Engineer: The target is a cadherin domain-containing protein from a Xanthomonadales bacterium, with this sequence: MPTIQYQLSESKGGLQSNPESAVATQSNTTLEFTLVGSAATDYRITGYNSTDRKNQLGAPTISSDGITMTINDVNSQSETININVDVEHRKHSTKHQVDPQVQNMPPD

The starting minibinder is: DEELEELREFYEEYMESFRRKYRRYMRRAAQYMRQLMPYIRMMMQGPGLSPQEMRQFMMSLQNFRENVQQFREMMRQQREARRQFEELFRQQ

The two are predicted to dock like this:
């Protein structure tokens, strides 16, 4: 199964994603979001919502330590999807978001 | 005290992160508008759009509309962040 990896890192009081946008070209692509560096220490992933209007993204699977989330992307139809990843600051319990993107380009 | 000052710095940096998101959404809006303008000119001045050009125009238009929705969501998130930190400051 193909996997697209997004690294979520700390940037001056917030989180950023690398890449900010990626292209999915294969059916049933796994989207993997990982808190890296200080972000893994300071935050945990709690879920996501998205602009998916074609039922292409599935339910999240979040690791027990909250550092990794995976989502299945069926990628059956062309669509640009904004993914709003929800995180919680471990010390302050404040809620934060990072919003990477996937561009679905299914095979012919 | 030092904990309160640390919390203020965190808050200020977190609020600044919304400015970075704002710039990103504006950059995307400009990109989508640049993609739309040639099609708009072709429709207004002739010769119109081919089926392939119409599909590209509609995709760009949808991307632009979703970018506006994401901007509105960012504004909602910013308001909620202010509320959360106000409560946190009261607990100090």
């Amino acid at each position: 199964m193909p996997t697209i990896q997004y690294q979520l890192s700390e940037s001056k009081g917030g989180l950023q994603s690398n890449p900010e946008s990626a292209v999915a070209t294969q059916s049933n692509t796994t989207l993997e979001f990982t808190l890296v560096g200080s972000a893994a220490t300071d935050y945990r992933i709690t879920g996501y919502n998205s602009t998916d209007r074609k039922n292409q993204l599935g339910a999240p699977t979040i690791s027990s330590d909250g550092i990794t989330m995976t989502i299945n992307d069926v990628n059956s139809q062309s669509e640009t999807i904004n993914i709003n990843v929800d995180v919680e600051h471990r010390k302050h319990s404040t809620k934060h978001q990072v919003d990477p993107q996937v561009q679905n380009m299914p095979p012919d | 005290d030092e904990e309160l000052e640390e919390l203020r710095e965190f808050y200020e940096e977190y609020m600044e992160s919304f400015r970075r998101k704002y710039r990103r959404y504006m950059r995307r809006a400009a990109q989508y508008m640049r993609q739309l303008m040639p099609y708009i000119r072709m429709m207004m001045q002739g010769p119109g759009l081919s089926p392939q050009e119409m599909r590209q125009f509609m995709m760009s238009l949808q991307n632009f509309r979703e970018n506006v929705q994401q901007f509105r969501e960012m504004m909602r998130q910013q308001r909620e962040a202010r509320r959360q930190f106000e409560e946190l400051f009261r607990q100090q």

Analyst: All structures and binding outcomes here are computed predictions, with no experiment behind them.

Engineer: What does L7Q/S17A/R20N/R28E do in the binder's first helix?

Analyst: It is predicted to impair binding severely. Originally, binder Leu7 rests against target His92 and binder Arg20 hydrogen-bonds to the backbone of target Ser11, while binder Ser17 and Arg28 only graze the surface. The variant has no reliable placement, so its contacts are unknown, and no single substitution can be blamed.

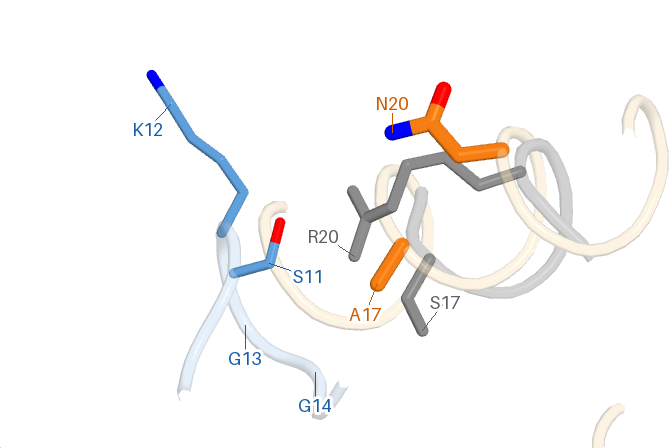
R20N and S17A are overlaid on the earlier design's pose near target Ser11, Lys12, Gly13 and Gly14, with old side chains gray, new ones orange and target residues blue. Each close-up shows one of several predicted models, with close polar atoms joined by dashes; a bond that most other predictions lack is treated as absent in the text.

Engineer: What about K21Q alone, in the same helix?

Analyst: The prediction is that it greatly impairs binding. Binder Lys21 donates a hydrogen bond to the backbone of target Gln97, and with glutamine no dependable complex emerges. Glutamine can also donate hydrogen bonds, so lysine's reach or positive charge may be what matters.

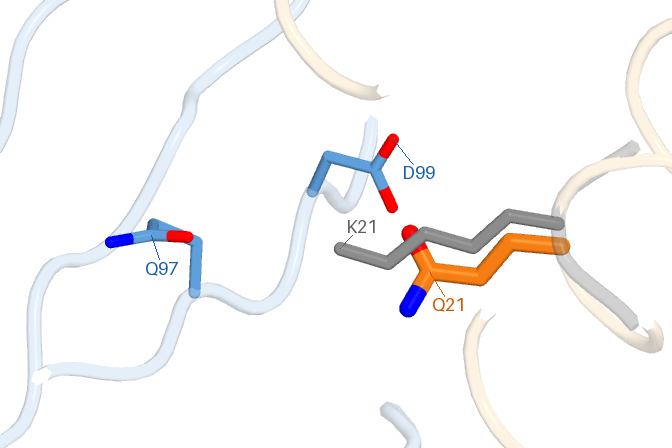
K21Q is overlaid on the earlier design's pose beside target Gln97 and Asp99.

Engineer: And E6Y, near the binder's amino terminus?

Analyst: That is predicted to impair binding sharply. Binder Glu6 forms a salt bridge with target Lys91, which a neutral tyrosine cannot reproduce. Losing that pairing is a plausible cause, though where the variant sits is uncertain.

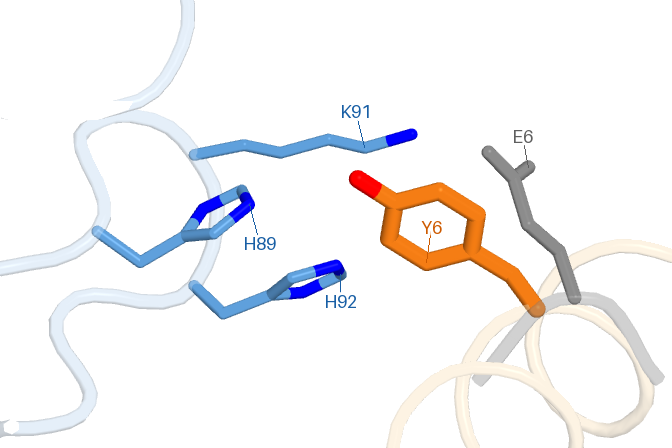
E6Y is overlaid on the earlier design's pose near target His89, Lys91 and His92.

Engineer: How does M59H fare in the second helix?

Analyst: It is predicted to impair binding. Binder Met59 only brushes target Ser78, and histidine finds no lasting contact. The hydrogen bond between binder Gln69 and target Arg53 also disappears, so the cost may be indirect.

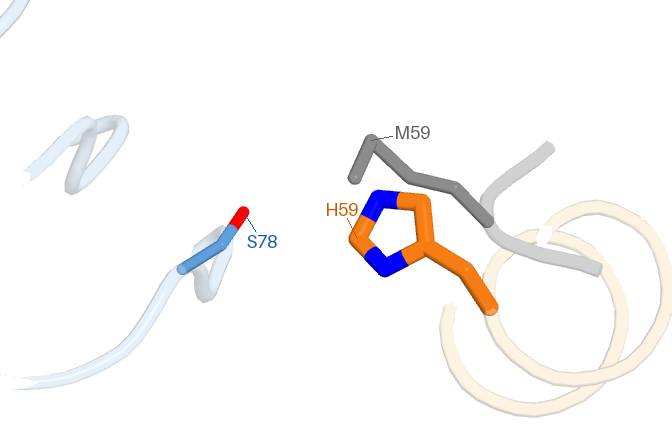
M59H is shown with target Ser78.

Engineer: What happens with F10M in the first helix?

Analyst: A large impairment of binding is predicted. The ring of binder Phe10 lies against target His89, His92 and His96, whereas the methionine variant cannot be placed with confidence. A flexible, nonpolar chain may give up the ring's flat packing surface without offering the histidines anything in exchange.

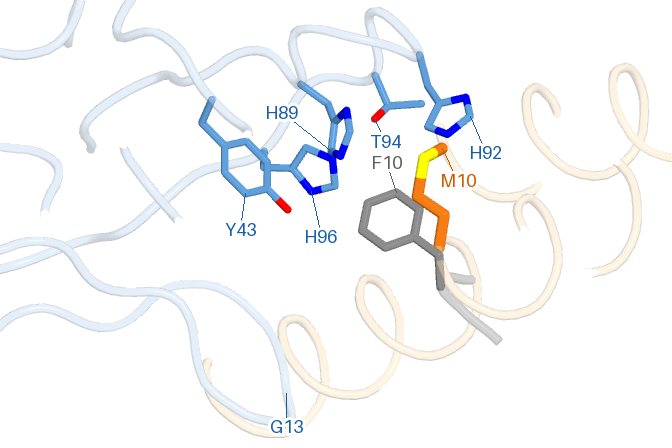
F10M is shown among target Gly13, Tyr43, His89, His92, Thr94 and His96.

Engineer: What does L7A do, one helical turn earlier?

Analyst: It is predicted to impair binding, so the starting sequence remains the best design so far. Alanine hardly reaches target His92, where leucine packs, and the binder shifts. Binder Phe10, Tyr11 and Tyr14 now meet target Thr94, but binder Lys21, Tyr25 and Gln69 lose their hydrogen bonds to target Gln97, Asp99 and Arg53, respectively. Leucine's bulk probably helps keep the helices aligned on the target.

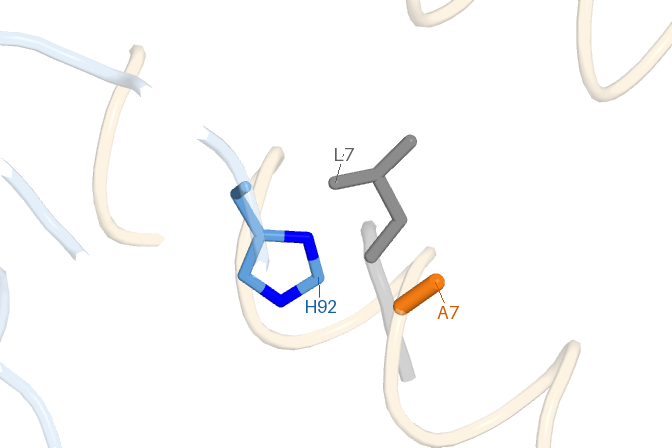
L7A is shown beside target His92.

Engineer: What about putting a charge at binder position 10, with F10E?

Analyst: This substitution is predicted to improve binding and is carried forward. Glutamate keeps the packing against target His89 and His96 and adds hydrogen bonds to target His92, Thr94 and His96. A carboxylate seems to suit these polar side chains in a way that phenylalanine and methionine cannot. Elsewhere, binder Glu16 meets target Gly13 and binder Arg20 bonds to the backbone of target Leu15, although binder Tyr14 loses its bond to the backbone of target Lys95.

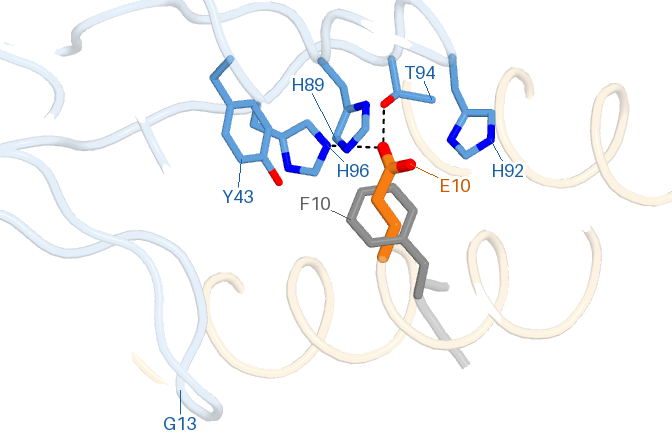
F10E is shown among target Gly13, Tyr43, His89, His92, Thr94 and His96.

Engineer: On that background, what does E13Y do a turn further along?

Analyst: It is predicted to impair binding strongly. Binder Glu13 touches target Gly14 and lies near the target's own Glu10. Removing that like-charge pairing might seem helpful, yet the variant has no trustworthy pose. The ring may be too bulky beside this loop, but the contacts do not settle it.

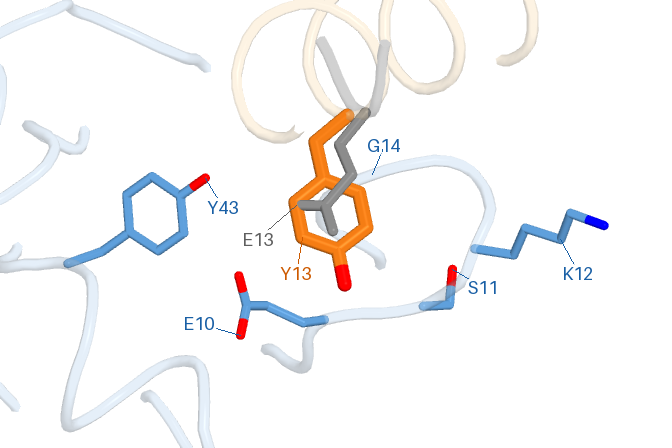
E13Y is shown with target Glu10, Ser11, Lys12, Gly14 and Tyr43.

Engineer: And E66G, in the second helix?

Analyst: Binding is predicted to improve, and E66G joins F10E in the best design so far. Binder Glu66 packs and forms a salt bridge with target Arg53, whereas glycine only skims target Thr51 and Asn82. Binder Gln69 gains packing against target Thr51, but binder Arg65 approaches the like-charged target Arg53, and binder Leu88 loses its packing with target His92. Glycine also tends to destabilize helices, and these contacts do not explain the gain.

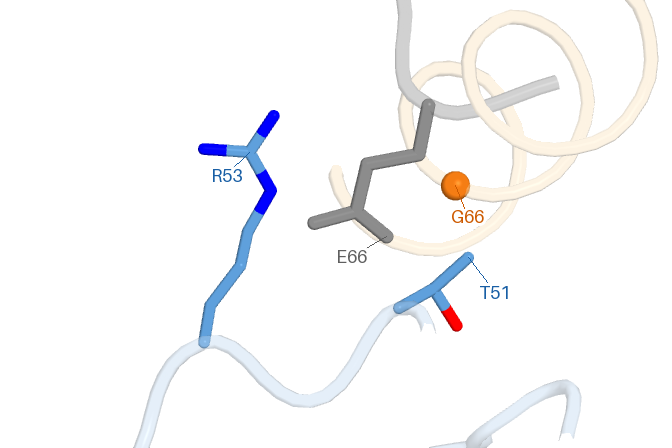
E66G is shown with target Thr51 and Arg53.

Engineer: What does Q77M do further along that helix?

Analyst: It is predicted to impair binding heavily. Binder Gln77 lies against Gln97 on a target strand, and with methionine no convincing arrangement is found. Glutamine's polar amide may matter in these particular surroundings.

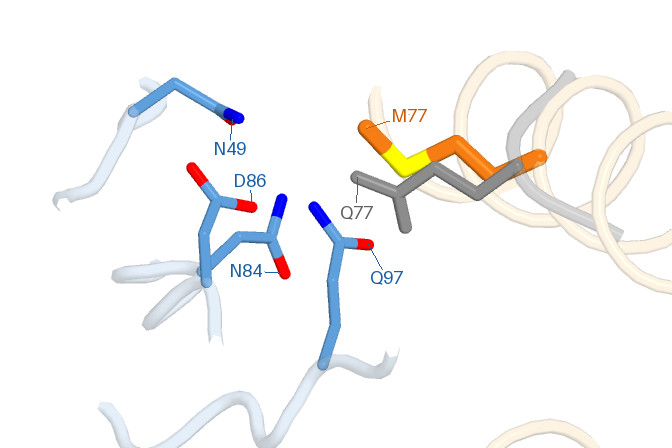
Q77M is shown with target Asn49, Asn84, Asp86 and Gln97.

Engineer: How about E13A/Y14Q/E73N/Q77M, spanning both helices?

Analyst: Together they are predicted to improve binding, and all are kept. Binder Ala13 removes the like charge near target Glu10, though it gives up most of the contact with target Lys12. Binder Gln14 packs against target His96 as tyrosine does, while adding hydrogen bonds to it and to the backbone of target Lys95. At binder position 73, a glancing contact with target Asn49 gives way to a hydrogen bond with target Gln97, and binder Met77 stretches along target Lys95, His96 and Gln97. Binder Gln70 gains a bond to target Asn84, while binder Arg20 and Lys21 lose contacts with target Leu15 and Asp99, respectively.

No single substitution can take the credit. Since Q77M alone is harmful, its effect appears to depend on its neighbors.

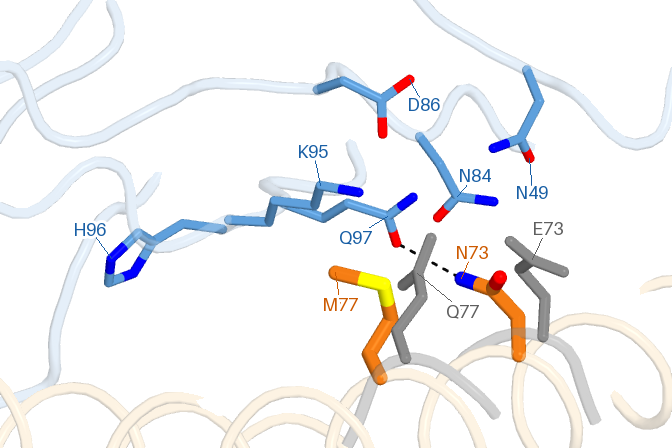
Q77M and E73N are shown with target Asn49, Asn84, Asp86, Lys95, His96 and Gln97.

Engineer: What if E10Y puts a ring back at binder position 10?

Analyst: That is predicted to impair binding greatly. Tyrosine packs among the target's histidines and still bonds to target Thr94 and His96, but lacks glutamate's hydrogen bond to target His92. Binder Leu7 also loses its packing there, and binder Gln14 its bond to the backbone of target Lys95. The larger side chain may disturb neighboring contacts that glutamate accommodates.

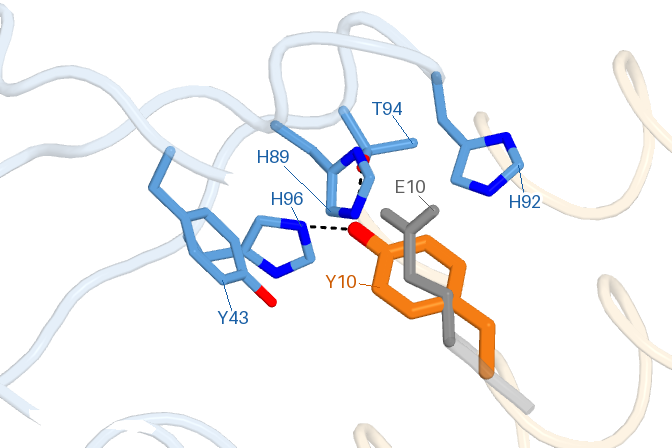
E10Y is shown among target Tyr43, His89, His92, Thr94 and His96.

Engineer: What comes of Q14K/R20L/R28A/N63Q, mostly in the first helix?

Analyst: The set is predicted to impair binding severely. It replaces binder Gln14, which bonds to target Lys95 and His96, and binder Arg28, which leans on target Gln101. Binder Arg20 and Asn63 make only faint contacts. Losing the glutamine's bonds could contribute, but the variant has no reliable pose and the effects cannot be separated.

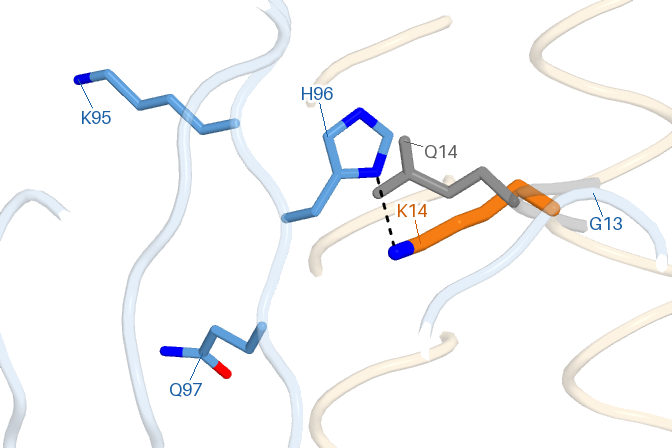
Q14K is shown with target Gly13, Lys95, His96 and Gln97.

Engineer: And G66M/N73K/M77L/L88V, along the second helix?

Analyst: Predicted binding is greatly impaired, with no credible complex to inspect. In the best design so far, binder Asn73 and Met77 engage the target strand around Gln97, while binder Gly66 and Leu88 scarcely touch the target. A longer, charged lysine or a branched leucine might fit that strand poorly, though any of these substitutions could be responsible.

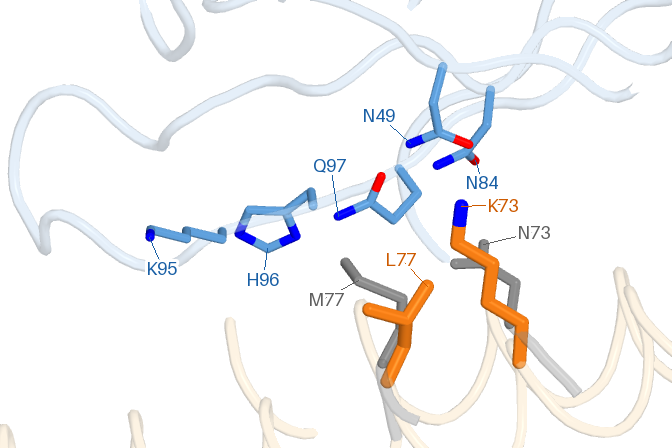
M77L and N73K are shown with target Asn49, Asn84, Lys95, His96 and Gln97.

Engineer: What does Q70R do in the middle of that helix?

Analyst: It is predicted to impair binding sharply. Binder Gln70 packs against target Thr51 and Asn82 and bonds to target Asn84. Arginine keeps only the Asn82 contact, instead bonding to the backbones of target Glu20 and Asp99 and forming a salt bridge with the latter. Binder Arg24 leaves target Asp99 and, along with binder Arg28, pairs with target Glu20, while binder Glu10 loses its bond to target His92. The new salt bridges apparently fail to repay what they displace.

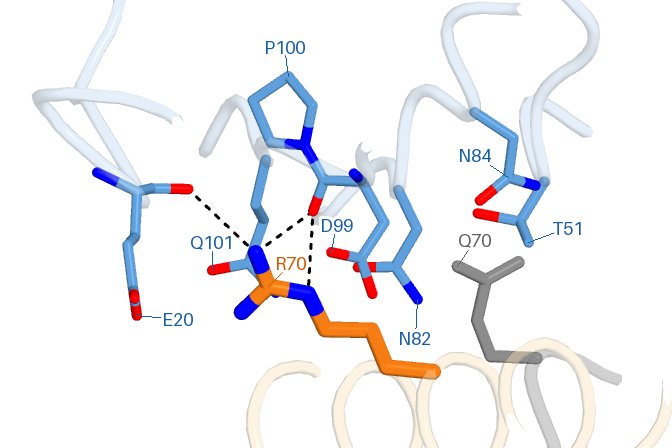
Q70R is shown with target Glu20, Thr51, Asn82, Asn84 and Asp99.

Engineer: What about K21N, back in the first helix?

Analyst: This is predicted to impair binding strongly. Binder Lys21 still bonds to the backbone of target Gln97, and asparagine leaves the binder without a clear placement. As with glutamine, a shorter, neutral amide seems unable to stand in for lysine.

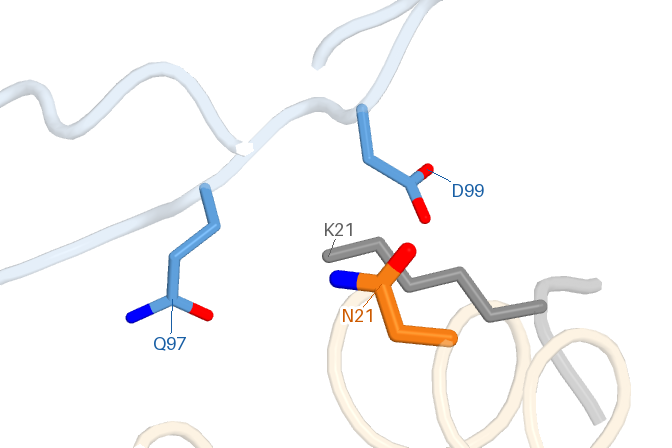
K21N is shown beside target Gln97 and Asp99.

Engineer: Which design is best overall?

Analyst: The one carrying F10E/E13A/Y14Q/E66G/E73N/Q77M, which has a confidently modelled interface and is predicted to bind far better than the start: DEELEELREEYEAQMESFRRKYRRYMRRAAQYMRQLMPYIRMMMQGPGLSPQEMRQFMMSLQNFRGNVQQFRNMMRMQREARRQFEELFRQQ

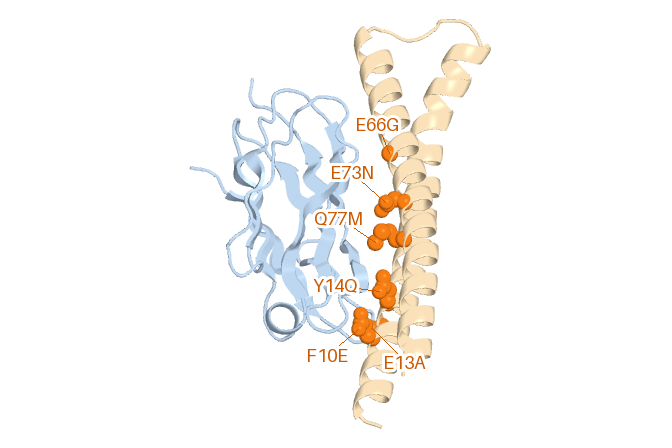
The whole final complex shows the target in pale blue and the binder in pale orange, with side chains that differ from the start as orange spheres.

Engineer: What does this target want from a binder?

Analyst: The predictions favor polar side chains matched to the target's stretch from His89 to Asp99. On the binder's first helix, that means Glu10 among the target's histidines and Thr94, Glu6 opposite target Lys91, and a bulky Leu7 against target His92. Binder Gln14 and the long, positive Lys21 bond to the target's backbone, while binder Arg24 and Tyr25 hold target Asp99.

On the second helix, they favor glycine over glutamate at position 66 and a neutral Gln70 beside target Asn82 and Asn84. Binder Asn73 and Met77 suit the area around target Gln97 when they arrive together with Ala13 and Gln14, and binder Gln84 and Phe85 cover target Thr94.

In the binder, the predictions argue against tyrosine at positions 6, 10 or 13, methionine at 10, alanine at 7, histidine at 59, shorter amides at 21, Q77M on its own, and an arginine at 70 that displaces existing partners.